# Mutating a minibinder against a serine/threonine-protein phosphatase

The starting design is a 74-residue minibinder with five β-strands, modelled against a eukaryotic serine/threonine-protein phosphatase.

Target: MQGFRHLKPLLDAPGKALYPENFFLLRGNHESASITRIYGFYDECKRRFNIKLWKTFCDVFNCLPISALVDEKVICMHGGLSPELQHFDQIRKIVRPTDVPDSGLVCDLLWADPDRDYVGWAENDRGVSYVFGTDVVAAFLKRYNLDLVCRAHQVVEDGYEFFGKRQLVTLFSAPNYCGEFDNAGAMMTLDETLMCKFIVLKWLGLSQVWSIAFTFGGIWGDLREQESRFKLETCFLHVFASPSCM

Starting design: MKVDISIKLLVEIEFKKDDIELDIYIYMIKLRIKNDDGEEKTYLAIHVKIIVREDGKEPFEEDILSPIYEVEEN

Modelled complex:
């Protein structure tokens, strides 16, 4: 039994563009039991709440949609393409709830990376899934009459970065990721003609953060220490806005 | 200095299983700030509200705020 009233299977049906106020969370590779045990979310749930809450969050993660199709032209996923992806029906037929398997279509959609140094498919240095070249992206777009692959998964300096002949875009919304990178973040918006605009997000210095927090009072308690507490920020990196056509 | 605040609900998740009810709300907060020199800057933050109800326990509520990001449109 599944109780998500706002999580609907939006994979390819009805193929309409996303509205700005109906942003969808797409599952990332960190929304799983195994990864949350490694990267701190399990520990935080245990410390602040209990393990039962962590298990409940994992049930939520297992129900998150894995891919979205915007206006039948822009396909979105966290990671990338899969050598097992032969028909869109395979994505539509992914049964949720599901864990993230160690291999196969679901794994690849969450873990794969584009890499211009390869032709076709190759092993991924991550130790899971594959890398894929520009030839793979071009063939995929042509085969399914698509304009763009939109994904996240890799930190890019400007928050967004095109791959191939603007056939795939990487969007990464978290500026200064893990405090280890000097990157910007980005979000992409699409209008009714599917024209892309990018909103670039920049990390503020600590003094600017404090100044804004004091201006708004209770909204910004201790902002410095809550940045990566929940993996839902990762899912937000794939939220897409479509113009309201009314 | 003028401040204009816009808050939009992006995601609402409601999950009920056994004796736990979990509600998650994700908001986008957009702030437009105009300084004394007339320069306008836009900032964005994400607010996640989590509400947990478990049988036999007081409801638990948590608010999580992302860092504040400066917005540049391209």
């Amino acid at each position: 039994m599944q109780g998500f009233r706002h999580l609907k299977p939006l994979l390819d049906a009805p193929g309409k563009a996303l509205y700005p106020e109906n942003f969808f969370l797409l599952r990332g590779n960190h929304e799983s039991a195994s990864i949350t045990r490694i990267y701190g979310f399990y520990d935080e749930c245990k410390r602040r709440f209990n393990i039962k809450l962590w298990k409940t969050f994992c049930d939520v993660f297992n129900c998150l949609p894995i891919s979205a199709l915007v206006d039948e032209k822009v396909i979105c996923m966290h990671g990338g393409l899969s050598p097992e992806l032969q028909h869109f029906d395979q994505i539509r037929k992914i049964v949720r709830p599901t864990d993230v398997p160690d291999s196969g279509l679901v794994c690849d959609l969450l873990w794969a990376d584009p890499d211009r140094d390869y032709v076709g498919w190759a092993e991924n240095d991550r130790g899971v899934s594959y890398v894929f070249g520009t030839d793979v992206v071009a063939a995929f777009l042509k085969r399914y009459n698509l304009d763009l692959v939109c994904r996240a998964h890799q930190v890019v300096e400007d928050g967004y970065e095109f791959f191939g002949k603007r056939q795939l875009v990487t969007l990464f919304s978290a500026p200064n990721y893990c405090g280890e990178f000097d990157n910007a973040g980005a979000m992409m918006t699409l209008d009714e003609t599917l024209m892309c605009k990018f909103i670039v997000l920049k990390w503020l210095g600590l003094s600017q953060v404090w100044s804004i927090a004091f201006t708004f009072g209770g909204i910004w308690g201790d902002l410095r220490e809550q940045e990566s507490r929940f993996k839902l920020e990762t899912c937000f990196l794939h939220v897409f806005a479509s113009p309201s056509c009314m | 200095m003028k401040v204009d605040i816009s808050i939009k609900l992006l995601v609402e998740i409601e999950f009920k299983k056994d004796d736990i009810e979990l509600d998650i709300y994700i908001y986008m907060i957009k702030l437009r700030i105009k300084n004394d020199d007339g320069e306008e800057k836009t900032y964005l933050a994400i607010h996640v509200k989590i509400i947990v109800r478990e049988d036999g326990k007081e409801p638990f509520e948590e608010d999580i705020l992302s860092p504040i990001y400066e917005v540049e449109e391209n």

The binder's first four strands lay mostly hydrophobic side chains against a helical stretch of the target that includes Phe49, Leu53, Thr56, Phe57 and Val60. Salt bridges reach the target's Arg48, Lys52 and Asp59. The binder's fifth strand and tail form backbone hydrogen bonds with target residues Phe198, Val200 and Lys202.

All structures and effects described here come from computational prediction of the interface, not from measurement. Each mutant is built on the best design so far and compared with it.

## Threonine in place of Ile46, phenylalanine in place of Ile64

The binder's Ile46, on strand 3, has no consistent target contact, while Ile64, on strand 4, rests against target Arg229. With both replaced, predicted binding is essentially unchanged, and the starting design stays. Thr46 finds no partner, and Phe64 only grazes target Arg48, so the larger ring seems to add little.

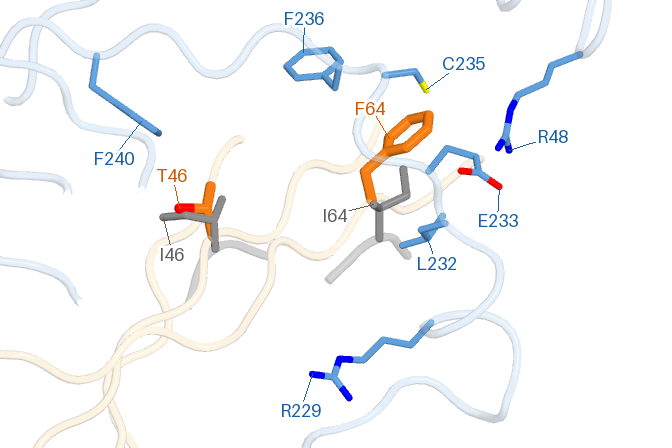
Positions 46 and 64 near target Arg48 and Arg229, with old side chains gray, new ones orange and target residues blue. Only one of the repeated predictions is pictured each time, with dashes for its possible hydrogen bonds; only those that persist from model to model count as bonds in the text.

## Glutamine in place of Leu65, leucine in place of Glu70

Leu65, on strand 4, lies against target Trp220 and Leu223. Glu70, on strand 5, makes a backbone hydrogen bond with target Lys202. The pair of mutations is predicted to stabilize the complex, and both are carried forward.

Leu70 keeps the backbone bond, while Gln65 has no lasting contact. Elsewhere, binder Val11 meets target Phe23, and binder Phe60 meets target Arg48. These additions may contribute, but neither mutation can be credited alone.

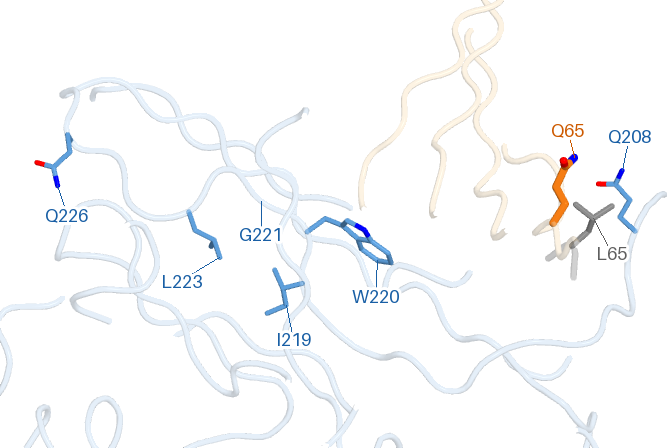
Glutamine in place of Leu65, with target Trp220 and Leu223.

## Arginine in place of Ile24, serine in place of Glu62

Ile24, on strand 2, sits against target Phe57, and Glu62, on strand 4, forms a salt bridge with target Arg48. This mutant ranks far lower and is discarded.

The binder shifts, Arg24 hardly reaches Phe57, and the salt bridge disappears. Binder Ile26 also leaves target Leu25. Putting a charge into a hydrophobic patch is a plausible cause, although the serine may share the blame.

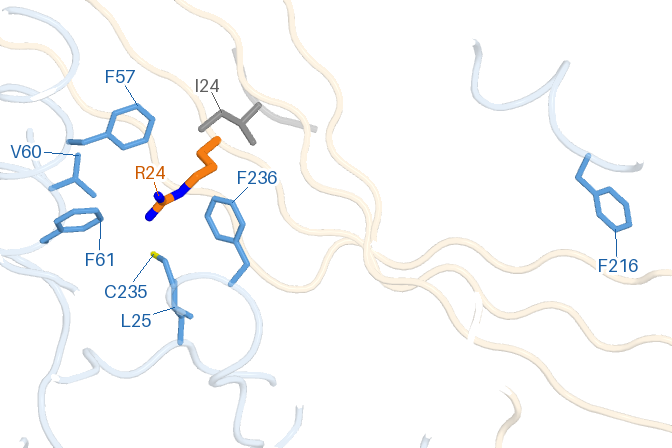
Arginine in place of Ile24, with target Leu25, Phe57 and Val60.

## Threonine in place of Val52

Val52, on strand 3, touches target Phe49 and Leu53. The mutation is expected to hurt and is not kept. Threonine has nearly valine's shape and touches the same residues, but it swaps a methyl group for a hydroxyl. The likely cost is shielding that hydroxyl from water without offering it a hydrogen-bond partner.

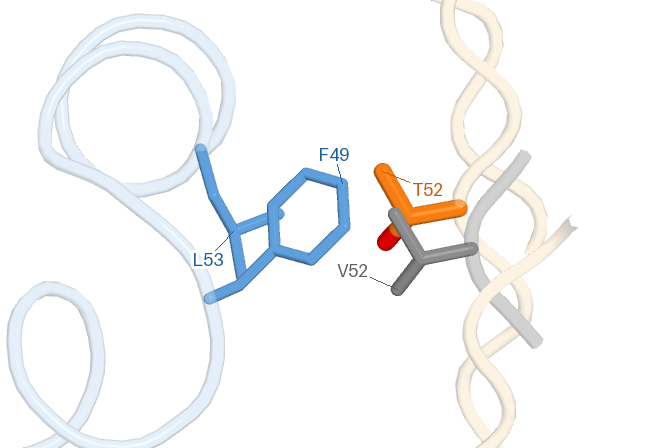
Threonine in place of Val52, with target Phe49 and Leu53.

## Isoleucine in place of Leu22

Leu22, on strand 2, nestles against target Thr56 and Phe57. Predicted binding is reduced, so leucine stays.

Ile22 keeps both contacts and adds target Leu53, but the binder's Val11, Ile24 and Val52 lose target Phe23, Phe57 and Phe49, respectively. Isoleucine branches closer to the backbone, which may disturb the surrounding fit. Shape appears to matter here as well as hydrophobicity.

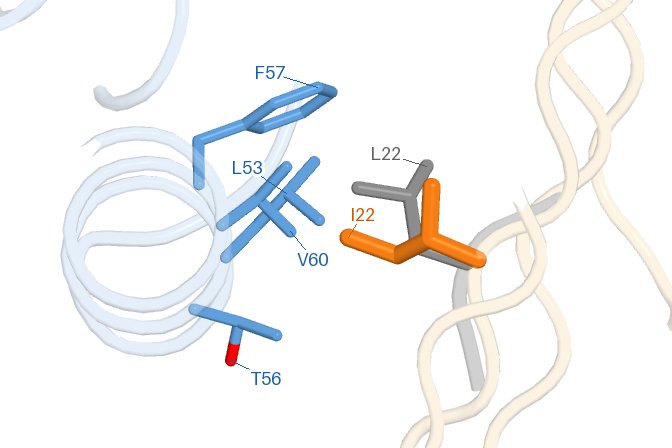
Isoleucine in place of Leu22, with target Leu53, Thr56 and Phe57.

## Lysine in place of Glu14

Glu14, on strand 1, pairs its backbone with that of target Lys16. Reversing its charge leaves the ranking about the same, and the mutation is not adopted. Lys14 makes the same bond, which probably explains the tolerance, since the side chain takes no part in it.

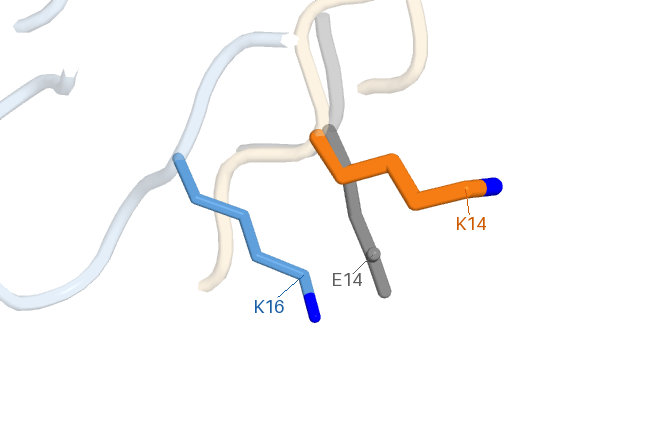
Lysine in place of Glu14, with target Lys16.

## Lysine in place of Ser66

Ser66 lies in the loop after strand 4, without a regular target partner. Lysine here is predicted to destabilize the complex and is dropped. It only brushes target Val239, and the contacts do not explain the loss.

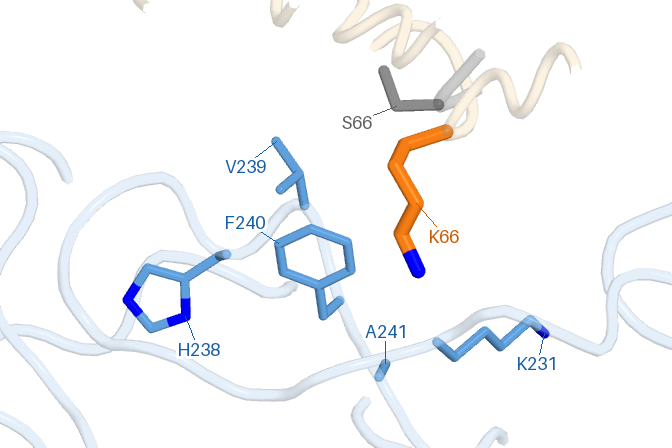
Lysine in place of Ser66, with target Lys231, His238 and Val239.

## Histidine in place of Leu22, leucine in place of Val48

Leu22 contacts target Thr56 and Phe57, whereas the binder's Val48, on strand 3, has no settled contact. Predicted binding is greatly reduced, and neither mutation is kept.

His22 hydrogen-bonds to Thr56 but gives up Phe57, which Leu48 now touches along with target Phe236. The salt bridge from binder Asp19 to target Lys52 is lost, as are the binder's contacts with target Pro14. A polar ring may fit poorly where leucine sat, though crowding by Leu48 is also possible.

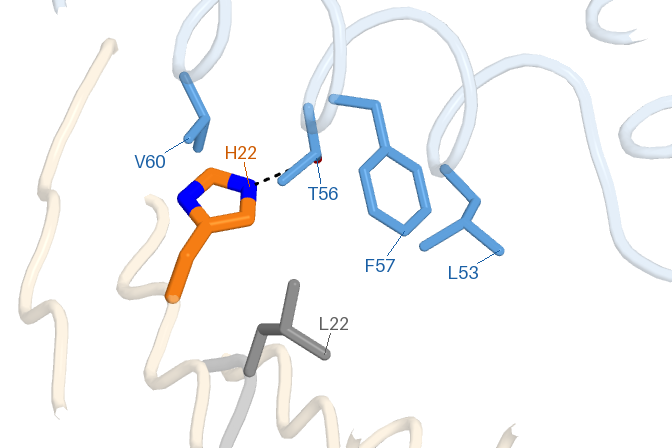
Histidine in place of Leu22, with target Leu53, Thr56 and Phe57.

## Methionine in place of Phe15

Phe15, on strand 1, is surrounded by target Pro14, Gly15, Thr56, Asp59 and Val60. The mutant ranks higher and becomes the best design so far.

Met15 touches the same residues, but the binder repositions. Its Lys17 now lies against target Lys55 and Thr56, and its Leu22 reaches target Leu53, while a backbone bond to target Pro14 is lost. Slimmer and more flexible than phenylalanine, methionine probably lets the neighbouring side chains settle against the helix.

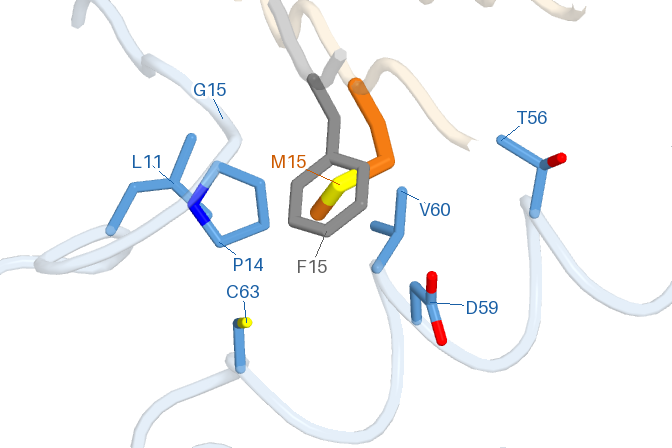
Methionine in place of Phe15, with target Pro14, Gly15, Thr56, Asp59 and Val60.

## Methionine in place of Glu62

Glu62 is the salt-bridge partner of target Arg48. The predicted effect of replacing it is negligible, and glutamate is retained. The binder moves, and Met62 lies along Arg48 without pairing charges. The salt bridge therefore looks dispensable, at least when a long side chain keeps the contact.

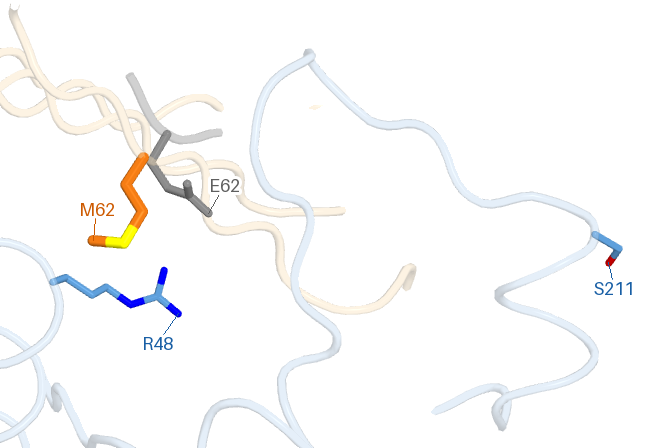
Methionine in place of Glu62, with target Arg48 and Ser211.

## Arginine in place of Glu54, histidine in place of Leu70

Glu54, on strand 3, touches target Phe49, hydrogen-bonds to target Asn50 and forms a salt bridge with target Lys52. Leu70 binds target Lys202 through its backbone. The mutant ranks about level and is set aside.

Arg54 keeps only Phe49, and His70 preserves the backbone bond. The lost polar interactions may be worth little, or new contacts with target Trp220 and Leu204 may offset them.

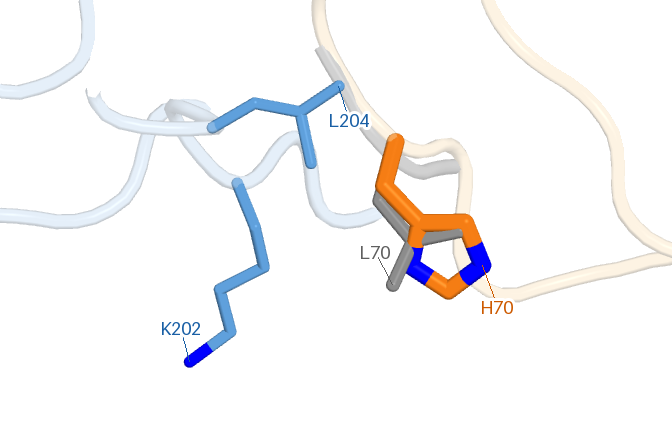
Histidine in place of Leu70, with target Lys202 and Leu204.

## Leucine in place of Glu12, proline in place of Ile68

Glu12, on strand 1, shares a backbone hydrogen bond with target Leu18. Ile68, in a loop, just skims target Lys202 and Leu204. Together the mutations are expected neither to help nor to hurt, so neither is kept.

Leu12 holds the backbone bond. As the binder shifts, Pro68 meets target Val209, Ile212 and Trp220, but binder Ile64 and Ser66 lose target Ile212 and Trp210. The gains and losses may cancel.

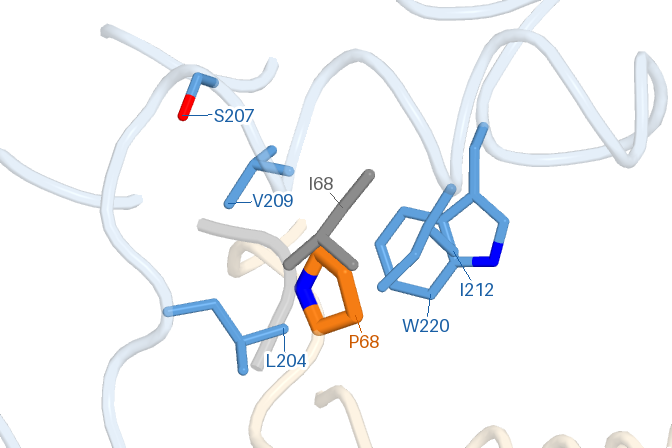
Proline in place of Ile68, with target Val209, Ile212 and Trp220.

## Asparagine in place of Ile26, aspartate in place of Glu73

Ile26, on strand 2, contacts target Leu25 and Phe216, while Glu73, on strand 5, scarcely meets target Phe198. The mutant is predicted to destabilize the complex severely and is rejected.

No reliable binding arrangement emerges, so new contacts cannot be assigned. A polar amide between two hydrophobic partners is the likelier culprit than a shortened acid at the edge, but they are not tested separately.

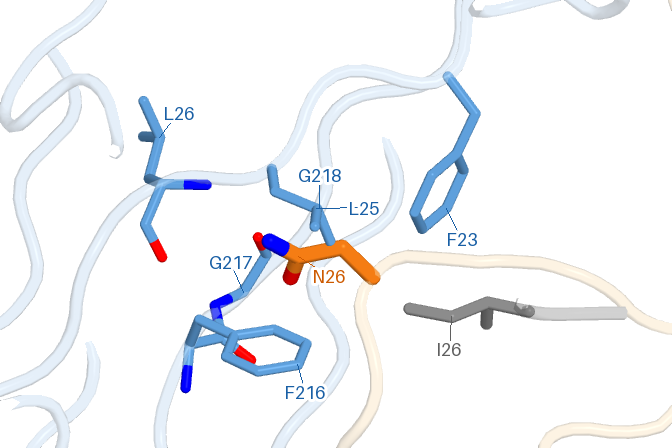
Asparagine in place of Ile26, overlaid on the earlier design's pose, with target Leu25 and Phe216.

## Alanine in place of Glu14, threonine in place of Lys34

Glu14 makes its backbone bond with target Lys16, and Lys34, on strand 2, has no persistent target contact. Predicted binding hardly changes, and the best design so far stands. Despite a shift of the binder, Ala14 keeps the bond and Thr34 stays unengaged, again suggesting that the side chain at 14 matters little.

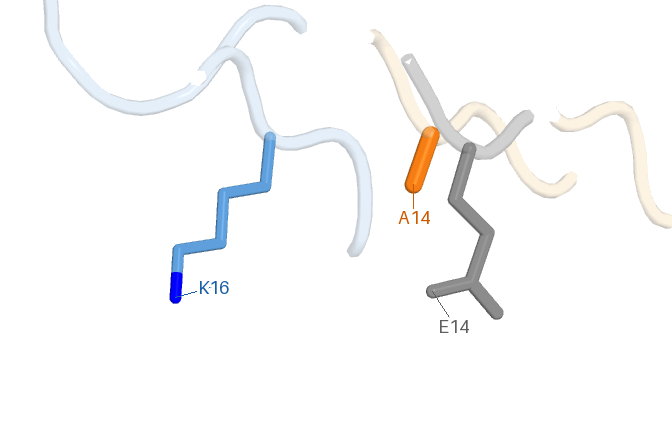
Alanine in place of Glu14, with target Lys16.

## Histidine in place of Pro67

Pro67, in the loop before strand 5, leans on target Trp203 and Trp210. Histidine ranks much the same and is not carried forward. It keeps Trp203 and exchanges Trp210 for target Leu206, apparently an even trade.

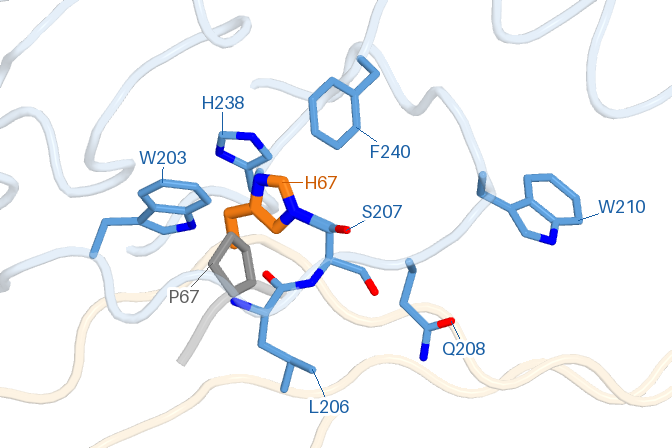
Histidine in place of Pro67, with target Trp203, Leu206 and Trp210.

## Asparagine in place of Glu12

Glu12 is bonded by its backbone to target Leu18. Predicted binding is about unchanged, so glutamate remains. Asn12 keeps the bond, as leucine does, which suggests that strand pairing is what counts here.

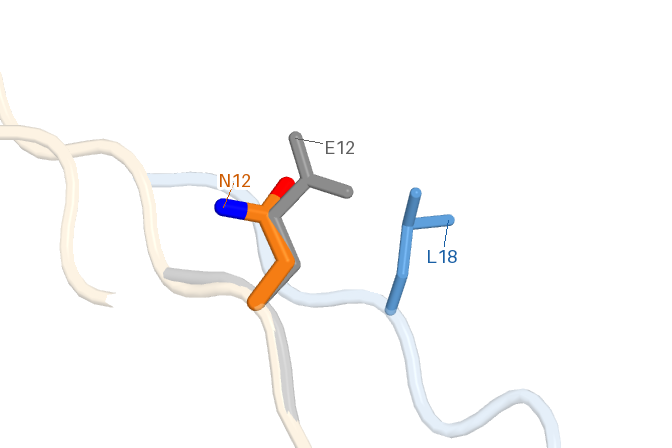
Asparagine in place of Glu12, with target Leu18.

## The final design and what the target wants

The best design overall has methionine in place of Phe15, glutamine in place of Leu65 and leucine in place of Glu70. It ranks higher than the start, and its interface is predicted with confidence.

Final design: MKVDISIKLLVEIEMKKDDIELDIYIYMIKLRIKNDDGEEKTYLAIHVKIIVREDGKEPFEEDIQSPIYLVEEN

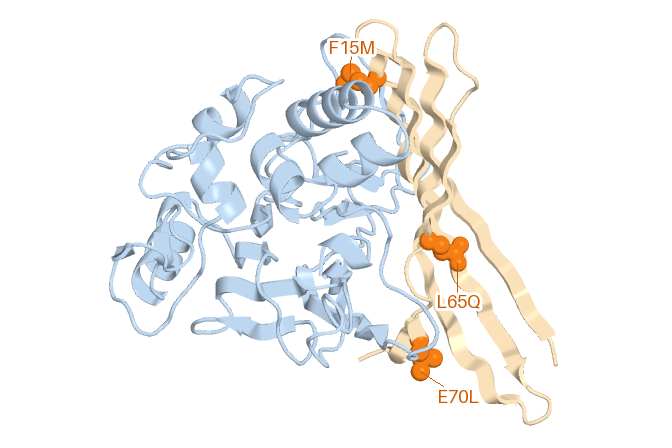
The final complex, with the target pale blue, the binder pale orange and the mutated side chains as orange spheres.

The predictions favor a well-fitted hydrophobic face against the target's helical stretch. On the binder, this means flexible methionine at 15, leucine at 22 against target Thr56 and Phe57, and valine at 52 against target Phe49 and Leu53. Isoleucine also appears preferable at 24 and 26, although that evidence comes from double mutants.

Backbone hydrogen bonds from binder positions 12, 14, 70, 72 and 74 pair with target strands, and the side chains tried at 12, 14 and 70 all preserve them. The salt bridges from Glu54 and Glu62 appear replaceable. The predictions argue against polar or charged groups in the hydrophobic face, isoleucine at 22 and lysine at 66.